The target is a HEAT repeat-containing protein from Pseudomonadota.

Target sequence: MTCDLPSDFAAERERLLDPAHDEHEDIIGYLQDYPDPASVPYLKRAIALKPALAYLDYDDYGAYYKKCLWALQAIGTAEAIAVIRECASADDEALRAQALYRLERIAQ

Starting binder sequence: FFERLRGMSPAERRAALIRKLRRERLRLPDDSRDVADDLRAGEVNPENMRDVIRNLERIAEVIRALLQ

Structure prediction before any mutation:
């Protein structure tokens, strides 16, 4: 039994990439609370999943992007920071702005 | 969101309100930390402050609706 991680952590991480539910922010919060370098590729793909997540579009995905970027910051590895840097060059203005802001806070 | 509640059964309305509350609750810590970090850096970011206010207002509205 992994007392430090939820018993279904790996299964929940896989569900992050499934667009057919409305619990994506719950899962990202889990990844933020239990930072694991293996989650970085999942968070990177989750950011790209955005067009399939229409239930989150009411604020131009602002809260969703912020939660993804906070989770990456919590992991804090070089790979996680590289994903945030990639987002800072994205064509999506909302994602780019959030990532630039996040990098500024990380440098402080 | 609250306008869509008018056409729902009581059970559907309650489920929708609980789901809305969960979503707003999940966002508040992130928004709050950004405001705190702005202030620690000596910066004022009114948009981040407004996000926290909107979050709290939505939480309060959902709770009122659950109280009937």
């Amino acid at each position: 039994m992994t007392c430090d991680l939820p018993s279904d952590f790996a299964a929940e991480r896989e569900r992050l990439l499934d667009p057919a539910h409305d619990e994506h922010e719950d899962i990202i919060g889990y990844l933020q609370d239990y930072p694991d370098p293996a989650s970085v590729p999942y968070l990177k793909r989750a950011i790209a999943l955005k067009p399939a997540l229409a239930y989150l579009d009411y604020d131009d995905y602002g809260a969703y992007y912020k939660k993804c970027l906070w989770a990456l910051q919590a992991i804090g590895t070089a790979e996680a920071i590289a994903v945030i840097r990639e987002c800072a060059s994205a064509d999506d203005e909302a994602l780019r702005a959030q990532a630039l802001y996040r990098l500024e806070r990380i440098a402080q | 969101f609250f306008e869509r509640l008018r056409g729902m059964s009581p059970a559907e309305r309650r489920a929708a309100l609980i789901r809305k509350l969960r979503r707003e609750r999940l966002r508040l810590p992130d928004d709050s930390r950004d405001v705190a970090d702005d202030l620690r850096a000596g910066e004022v970011n009114p948009e981040n402050m407004r996000d926290v206010i909107r979050n709290l207002e939505r939480i309060a509205e959902v709770i009122r609706a659950l109280l009937q």

All structures here are predicted, and each binding outcome is computed from them rather than measured.

What happens when binder Arg19 goes to Asn and Asp34 to Trp? The variant is predicted to be strongly deleterious. In the parent, initially the starting binder, both sit on the first helix. Arg19 forms a salt bridge with target Asp22, while Asp34 bridges target Lys66 and Arg102 and hydrogen-bonds to target Trp70. The variant has no reliable pose, but neither replacement carries the charge those bridges require.

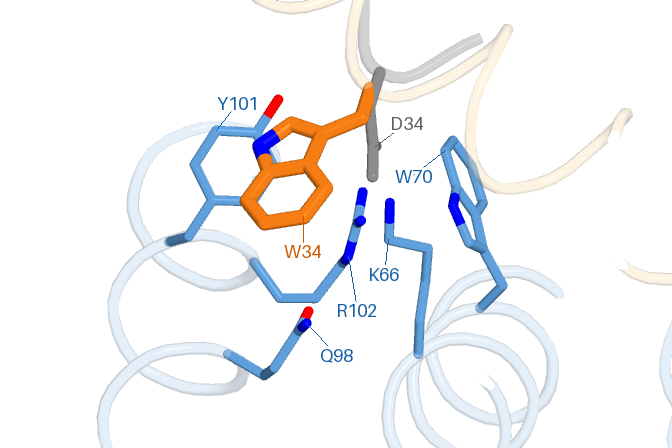
Asp34 to Trp is laid onto the parent's pose, with the old side chain gray, the new one orange and target residues, including Lys66, Trp70 and Arg102, blue. Each close-up shows one of several predicted models, with close polar atoms joined by dashes; a bond that most other predictions lack is treated as absent in the text.

How does the binder fare with Asp37 to Leu and Glu43 to Leu? This pair is predicted to be deleterious. Asp37 only grazes target Trp70 and Arg105, while the loop residue Glu43 pairs with that arginine despite lying near target Glu104. The leucines cannot be placed confidently; losing the attraction may outweigh any relief from repulsion.

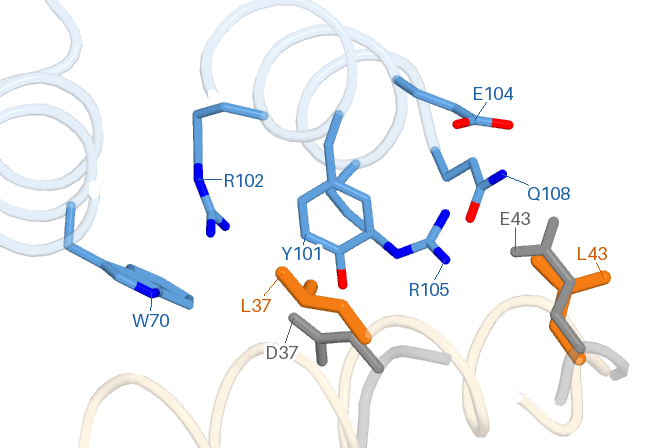
Asp37 to Leu and Glu43 to Leu are overlaid on the parent's pose near target Trp70, Glu104 and Arg105.

What about Asp34 to Ile with Glu43 to Gln? The predicted effect is strongly deleterious. No dependable pose emerges, but both substitutions remove acids that face target Lys66, Arg102 or Arg105, plausibly spoiling the charge match.

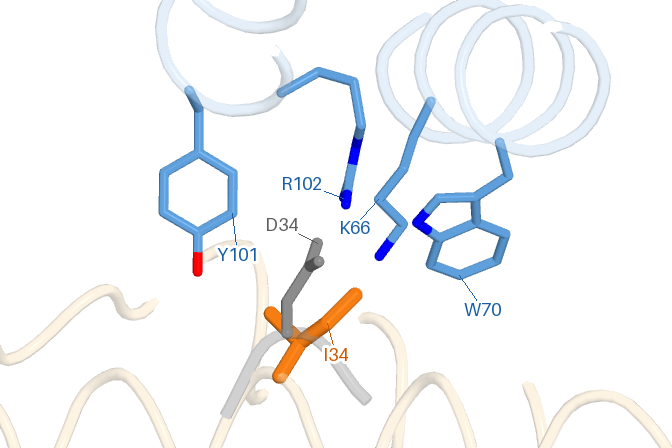
Asp34 to Ile appears with target Lys66, Trp70, Tyr101 and Arg102.

What follows from Ala36 to Glu and Ala41 to Phe? Together they are predicted to be highly deleterious. On the first helix, Ala36 has no steady target contact and Ala41 just brushes target Arg105 and Gln108. A phenyl ring might crowd that edge, though the variant's pose is too uncertain to tell.

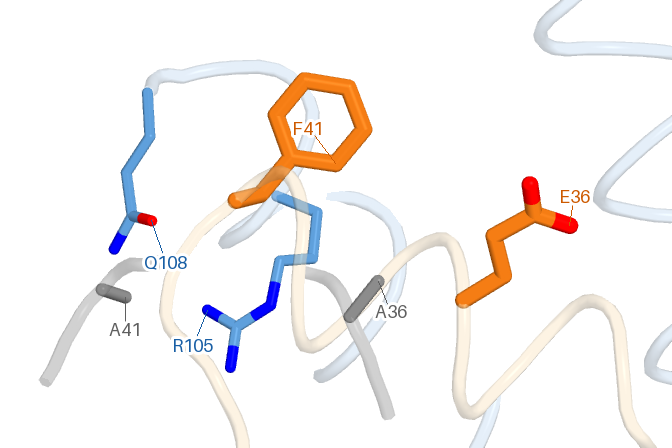
Ala36 to Glu and Ala41 to Phe are laid onto the parent's pose with target Arg105 and Gln108.

How do Asp38 to Gln and Asn48 to Ile compare with the parent? They are predicted to be deleterious. Asp38 hydrogen-bonds to target Tyr101 and pairs with target Arg105; Asn48, on the second helix, lightly touches target Lys66 and Tyr101. The new contacts are unresolved, but glutamine cannot preserve the salt bridge.

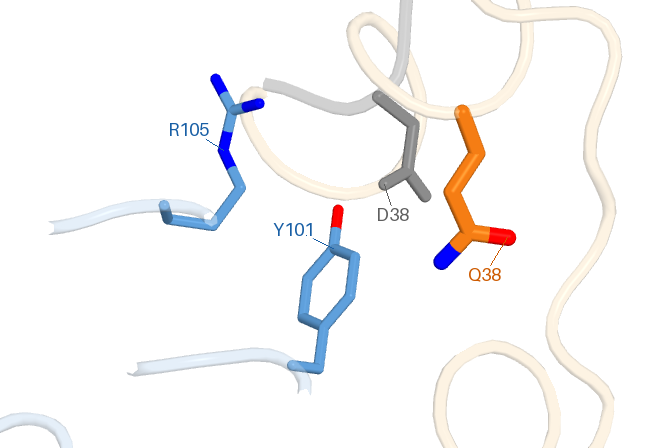
Asp38 to Gln is shown beside target Tyr101 and Arg105.

What do Arg27 to Ile and Asp30 to Glu do? The prediction is strongly deleterious. Arg27 bridges target Glu25 and hydrogen-bonds to target Tyr58, while Asp30 pairs with target Lys67 and rests against target Lys66 and Trp70. Isoleucine lacks arginine's polar group and glutamate lengthens the acid, so either could explain the lack of a settled pose.

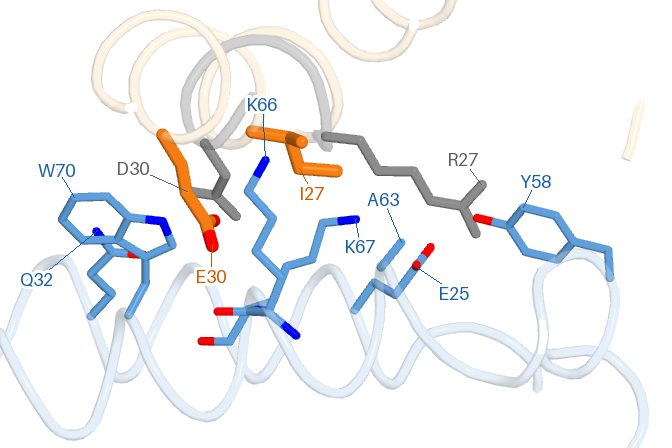
Arg27 to Ile and Asp30 to Glu appear among target Glu25, Tyr58, Lys67 and Trp70.

And if Asp30 to Glu comes with Asn48 to Tyr? This too is predicted to be strongly deleterious, with no reliable pose. Keeping the charge opposite target Lys67 may not suffice if reach matters, but the bulky tyrosine near target Tyr101 could equally be responsible.

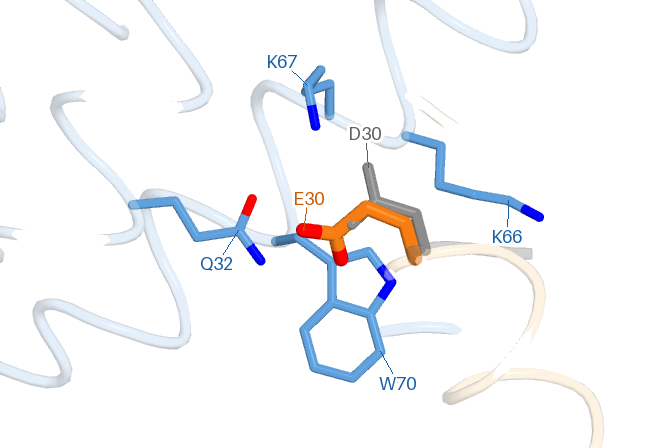
Asp30 to Glu is overlaid on the parent's pose near target Lys66, Lys67 and Trp70.

What comes of Lys20 to Gly and Glu61 to Arg? The variant is predicted to be strongly beneficial and becomes the parent. Neither position, one on each helix, contacts the target steadily before or after. Elsewhere, binder Phe1 now lies against target Tyr58, binder Arg4 bridges target Asp57, and binder Asp31 hydrogen-bonds to target Tyr61. The effect seems indirect, and the contacts do not reveal which substitution causes it.

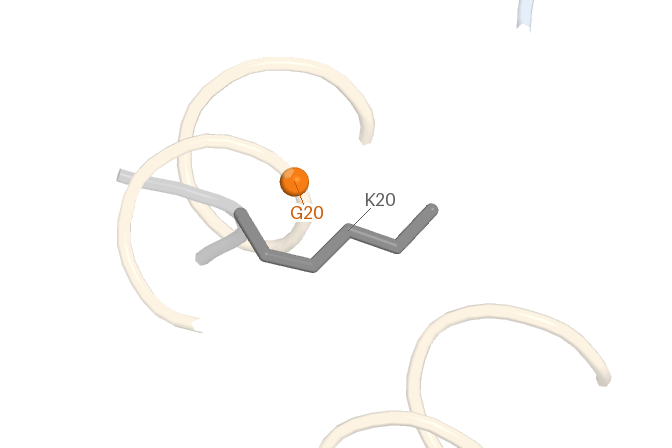
Lys20 to Gly is shown with no target residue close enough to draw.

How does this parent respond to Arg33 to Leu and Asp51 to Thr? The change is predicted to be highly deleterious. Arg33 lies against target Trp70, while Asp51 touches target Tyr61 and bridges target Lys66. The variant cannot be placed with confidence, perhaps because it loses both a cation beside an aromatic ring and a charge pair.

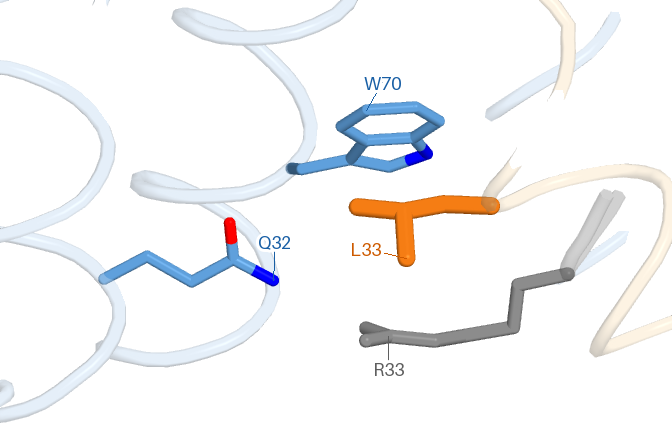
Arg33 to Leu appears with target Gln32 and Trp70.

What is the effect of Asp34 to Val and Asn48 to Val? It is predicted to be strongly deleterious. In this parent Asn48 hydrogen-bonds to target Tyr101, and Asp34 still bridges target Lys66 and Arg102. No trustworthy pose results. Like tryptophan and isoleucine at position 34, valine lacks the carboxylate, a plausible common cause, although none is tested alone.

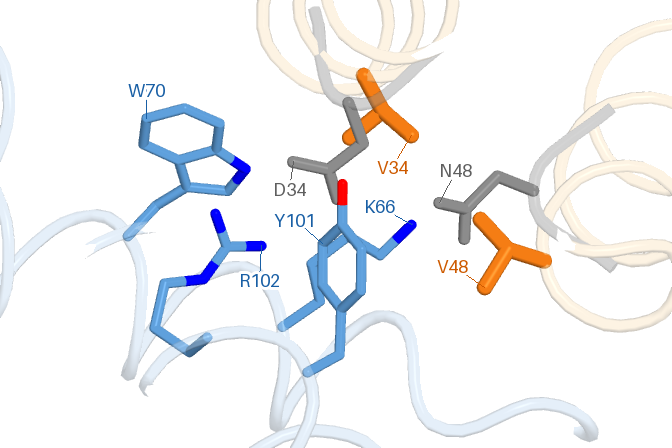
Asp34 to Val and Asn48 to Val are laid onto the parent's pose near target Lys66, Tyr101 and Arg102.

Where do Arg19 to Tyr and Asn48 to Ile lead? The result is predicted to be strongly deleterious. Tyrosine rests against target Asp22 and Tyr55 without the former salt bridge, and isoleucine meets target Tyr101 without the hydrogen bond. Binder Asp31, Asp51 and Asn55 also lose contacts with target Tyr61. Packing alone seems a poor replacement for these polar interactions.

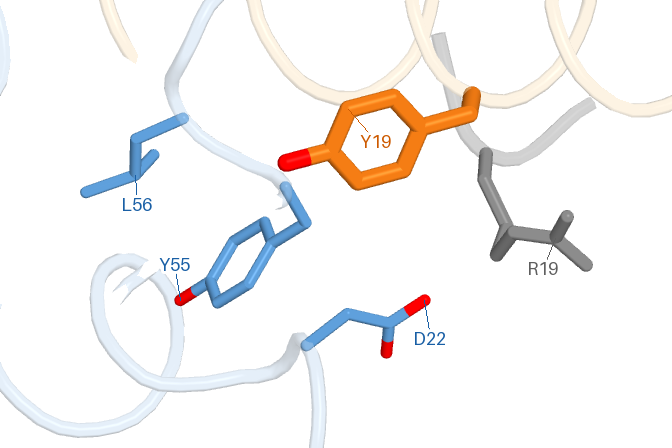
Arg19 to Tyr is shown with target Asp22, Tyr55 and Leu56.

What if Glu24 to Tyr accompanies Ala41 to Phe? A strongly deleterious effect is predicted. Glu24 only skims target Tyr58, and the variant's pose is unresolved. Both variants containing Phe41 fare poorly, which fits crowding near target Arg105 and Gln108 without proving it.

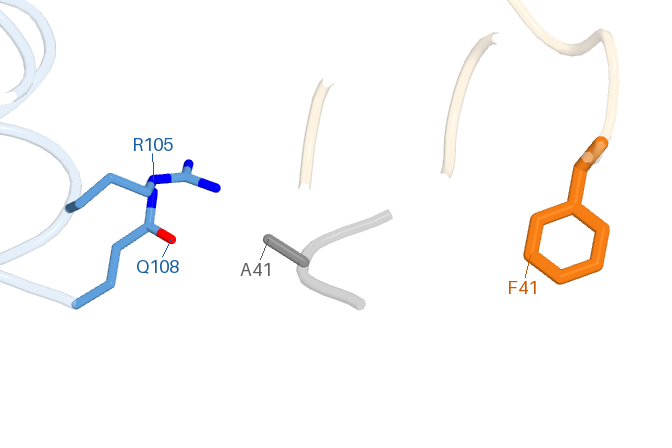
Ala41 to Phe is overlaid on the parent's pose beside target Arg105 and Gln108.

How do Asp31 to Ser and Arg58 to Gly perform? They are predicted to be beneficial, and both carry forward. Asp31 bonds to target Tyr61 and Lys66, whereas serine just reaches that lysine. Glycine gives up Arg58's packing against target Tyr58 and its bridge to target Asp60. Binder Asp30 gains packing with target Lys67, but binder Arg4 and Arg23 lose contacts, so the interface changes do not readily explain the gain.

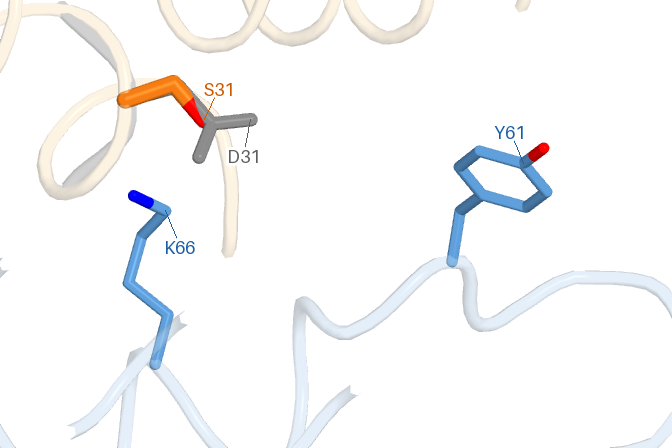
Asp31 to Ser appears beside target Tyr61 and Lys66.

What results from Ile18 to Glu and Pro46 to Glu? The pair is predicted to be strongly deleterious. Neither original residue touches the target steadily, and no reliable pose remains. A charge replacing isoleucine might disturb the binder's own packing.

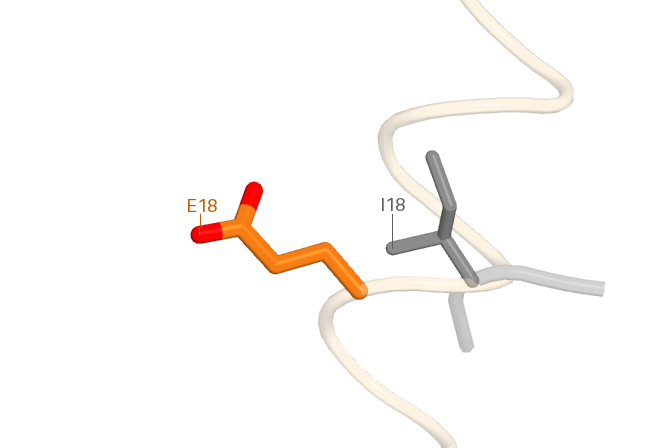
Ile18 to Glu is shown without any target residue in drawing range.

What about Pro29 to Ala, Pro46 to Glu and Asn55 to Glu together? This variant is predicted to be beneficial and becomes the parent. Where Asn55 has no steady contact, Glu55 hydrogen-bonds to and packs against target Tyr61. Binder Arg4 gains contacts with target Ala54 and Tyr55, while binder Leu26 and Asp30 shed some of theirs. Positions 29 and 46 stay off the interface, though removing prolines may steady the helices. No substitution earns sole credit, but tolerance of Glu46 here points toward Glu18 as the previous variant's problem.

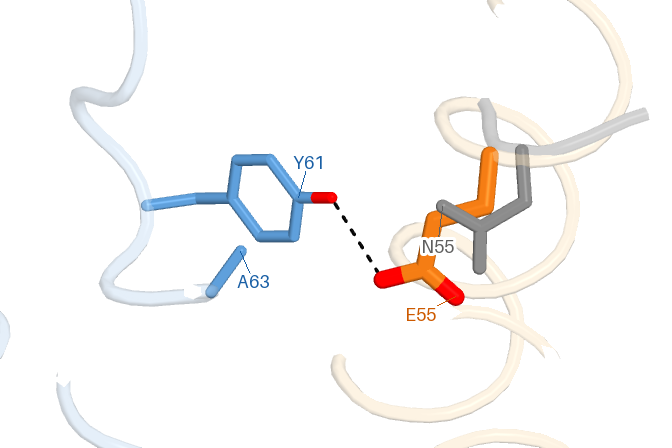
Asn55 to Glu is shown with target Tyr61 and Ala63.

How does the binder take Glu24 to Tyr and Leu26 to Arg? The combination is predicted to be deleterious. Tyr24 finds no steady partner. Leu26 packs against target Asp26 and Lys67, whereas arginine bridges target Asp26 and Asp33. Despite further gains by binder Glu3 and Asp30, binder Arg23 and Arg27 lose hydrogen bonds to target Tyr58, and binder Asp34 loses its bridge to target Lys66. The new charge pairs apparently fail to repay that disruption.

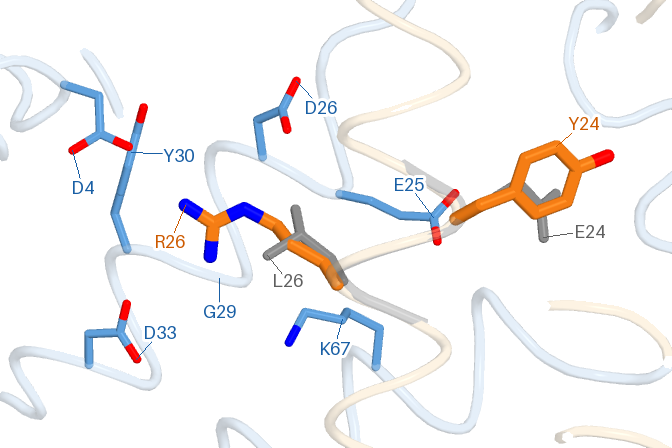
Glu24 to Tyr and Leu26 to Arg appear with target Asp26, Asp33 and Lys67.

The best design overall carries Lys20 to Gly, Pro29 to Ala, Asp31 to Ser, Pro46 to Glu, Asn55 to Glu, Arg58 to Gly and Glu61 to Arg. Relative to the start, this set is predicted to be strongly beneficial, with a confidently modelled interface.

Final binder sequence: FFERLRGMSPAERRAALIRGLRRERLRLADSSRDVADDLRAGEVNEENMRDVIRELEGIARVIRALLQ

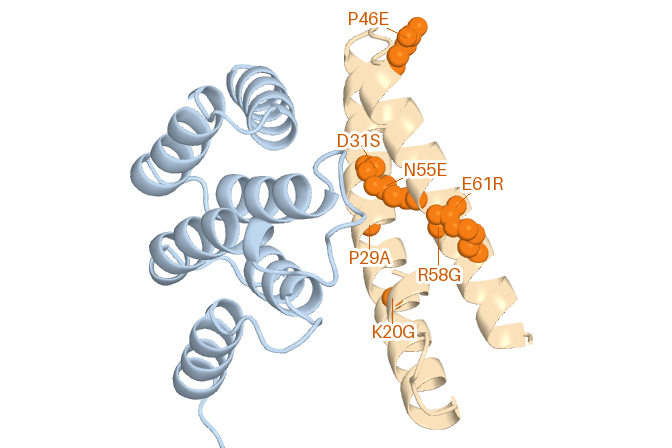
The final complex shows the target in pale blue and the binder in pale orange, with side chains that differ from the start as orange spheres.

The predictions favor a first helix whose charges complement the target's. Binder Arg19 and Arg27 meet target Asp22, Glu25 and Asp59. Further along, binder Asp30, Asp34 and Asp38, with Glu43 in the loop, meet target Lys66, Lys67, Arg102 and Arg105. Binder Leu26 and Arg33 supply packing, the latter against target Trp70. On the second helix, the favored side chains are polar: Asn48 for target Tyr101, Asp51 for target Lys66 and Glu55 for target Tyr61.

Because every variant combines substitutions, preferences at single positions remain inferences. With that limit, the predictions favor keeping a short acid at binder positions 30 and 34, a small residue at 41 and a hydrophobic one at 18. They argue against trading the charge pairs and hydrogen bonds above for hydrophobic bulk, or adding salt bridges at the expense of that network.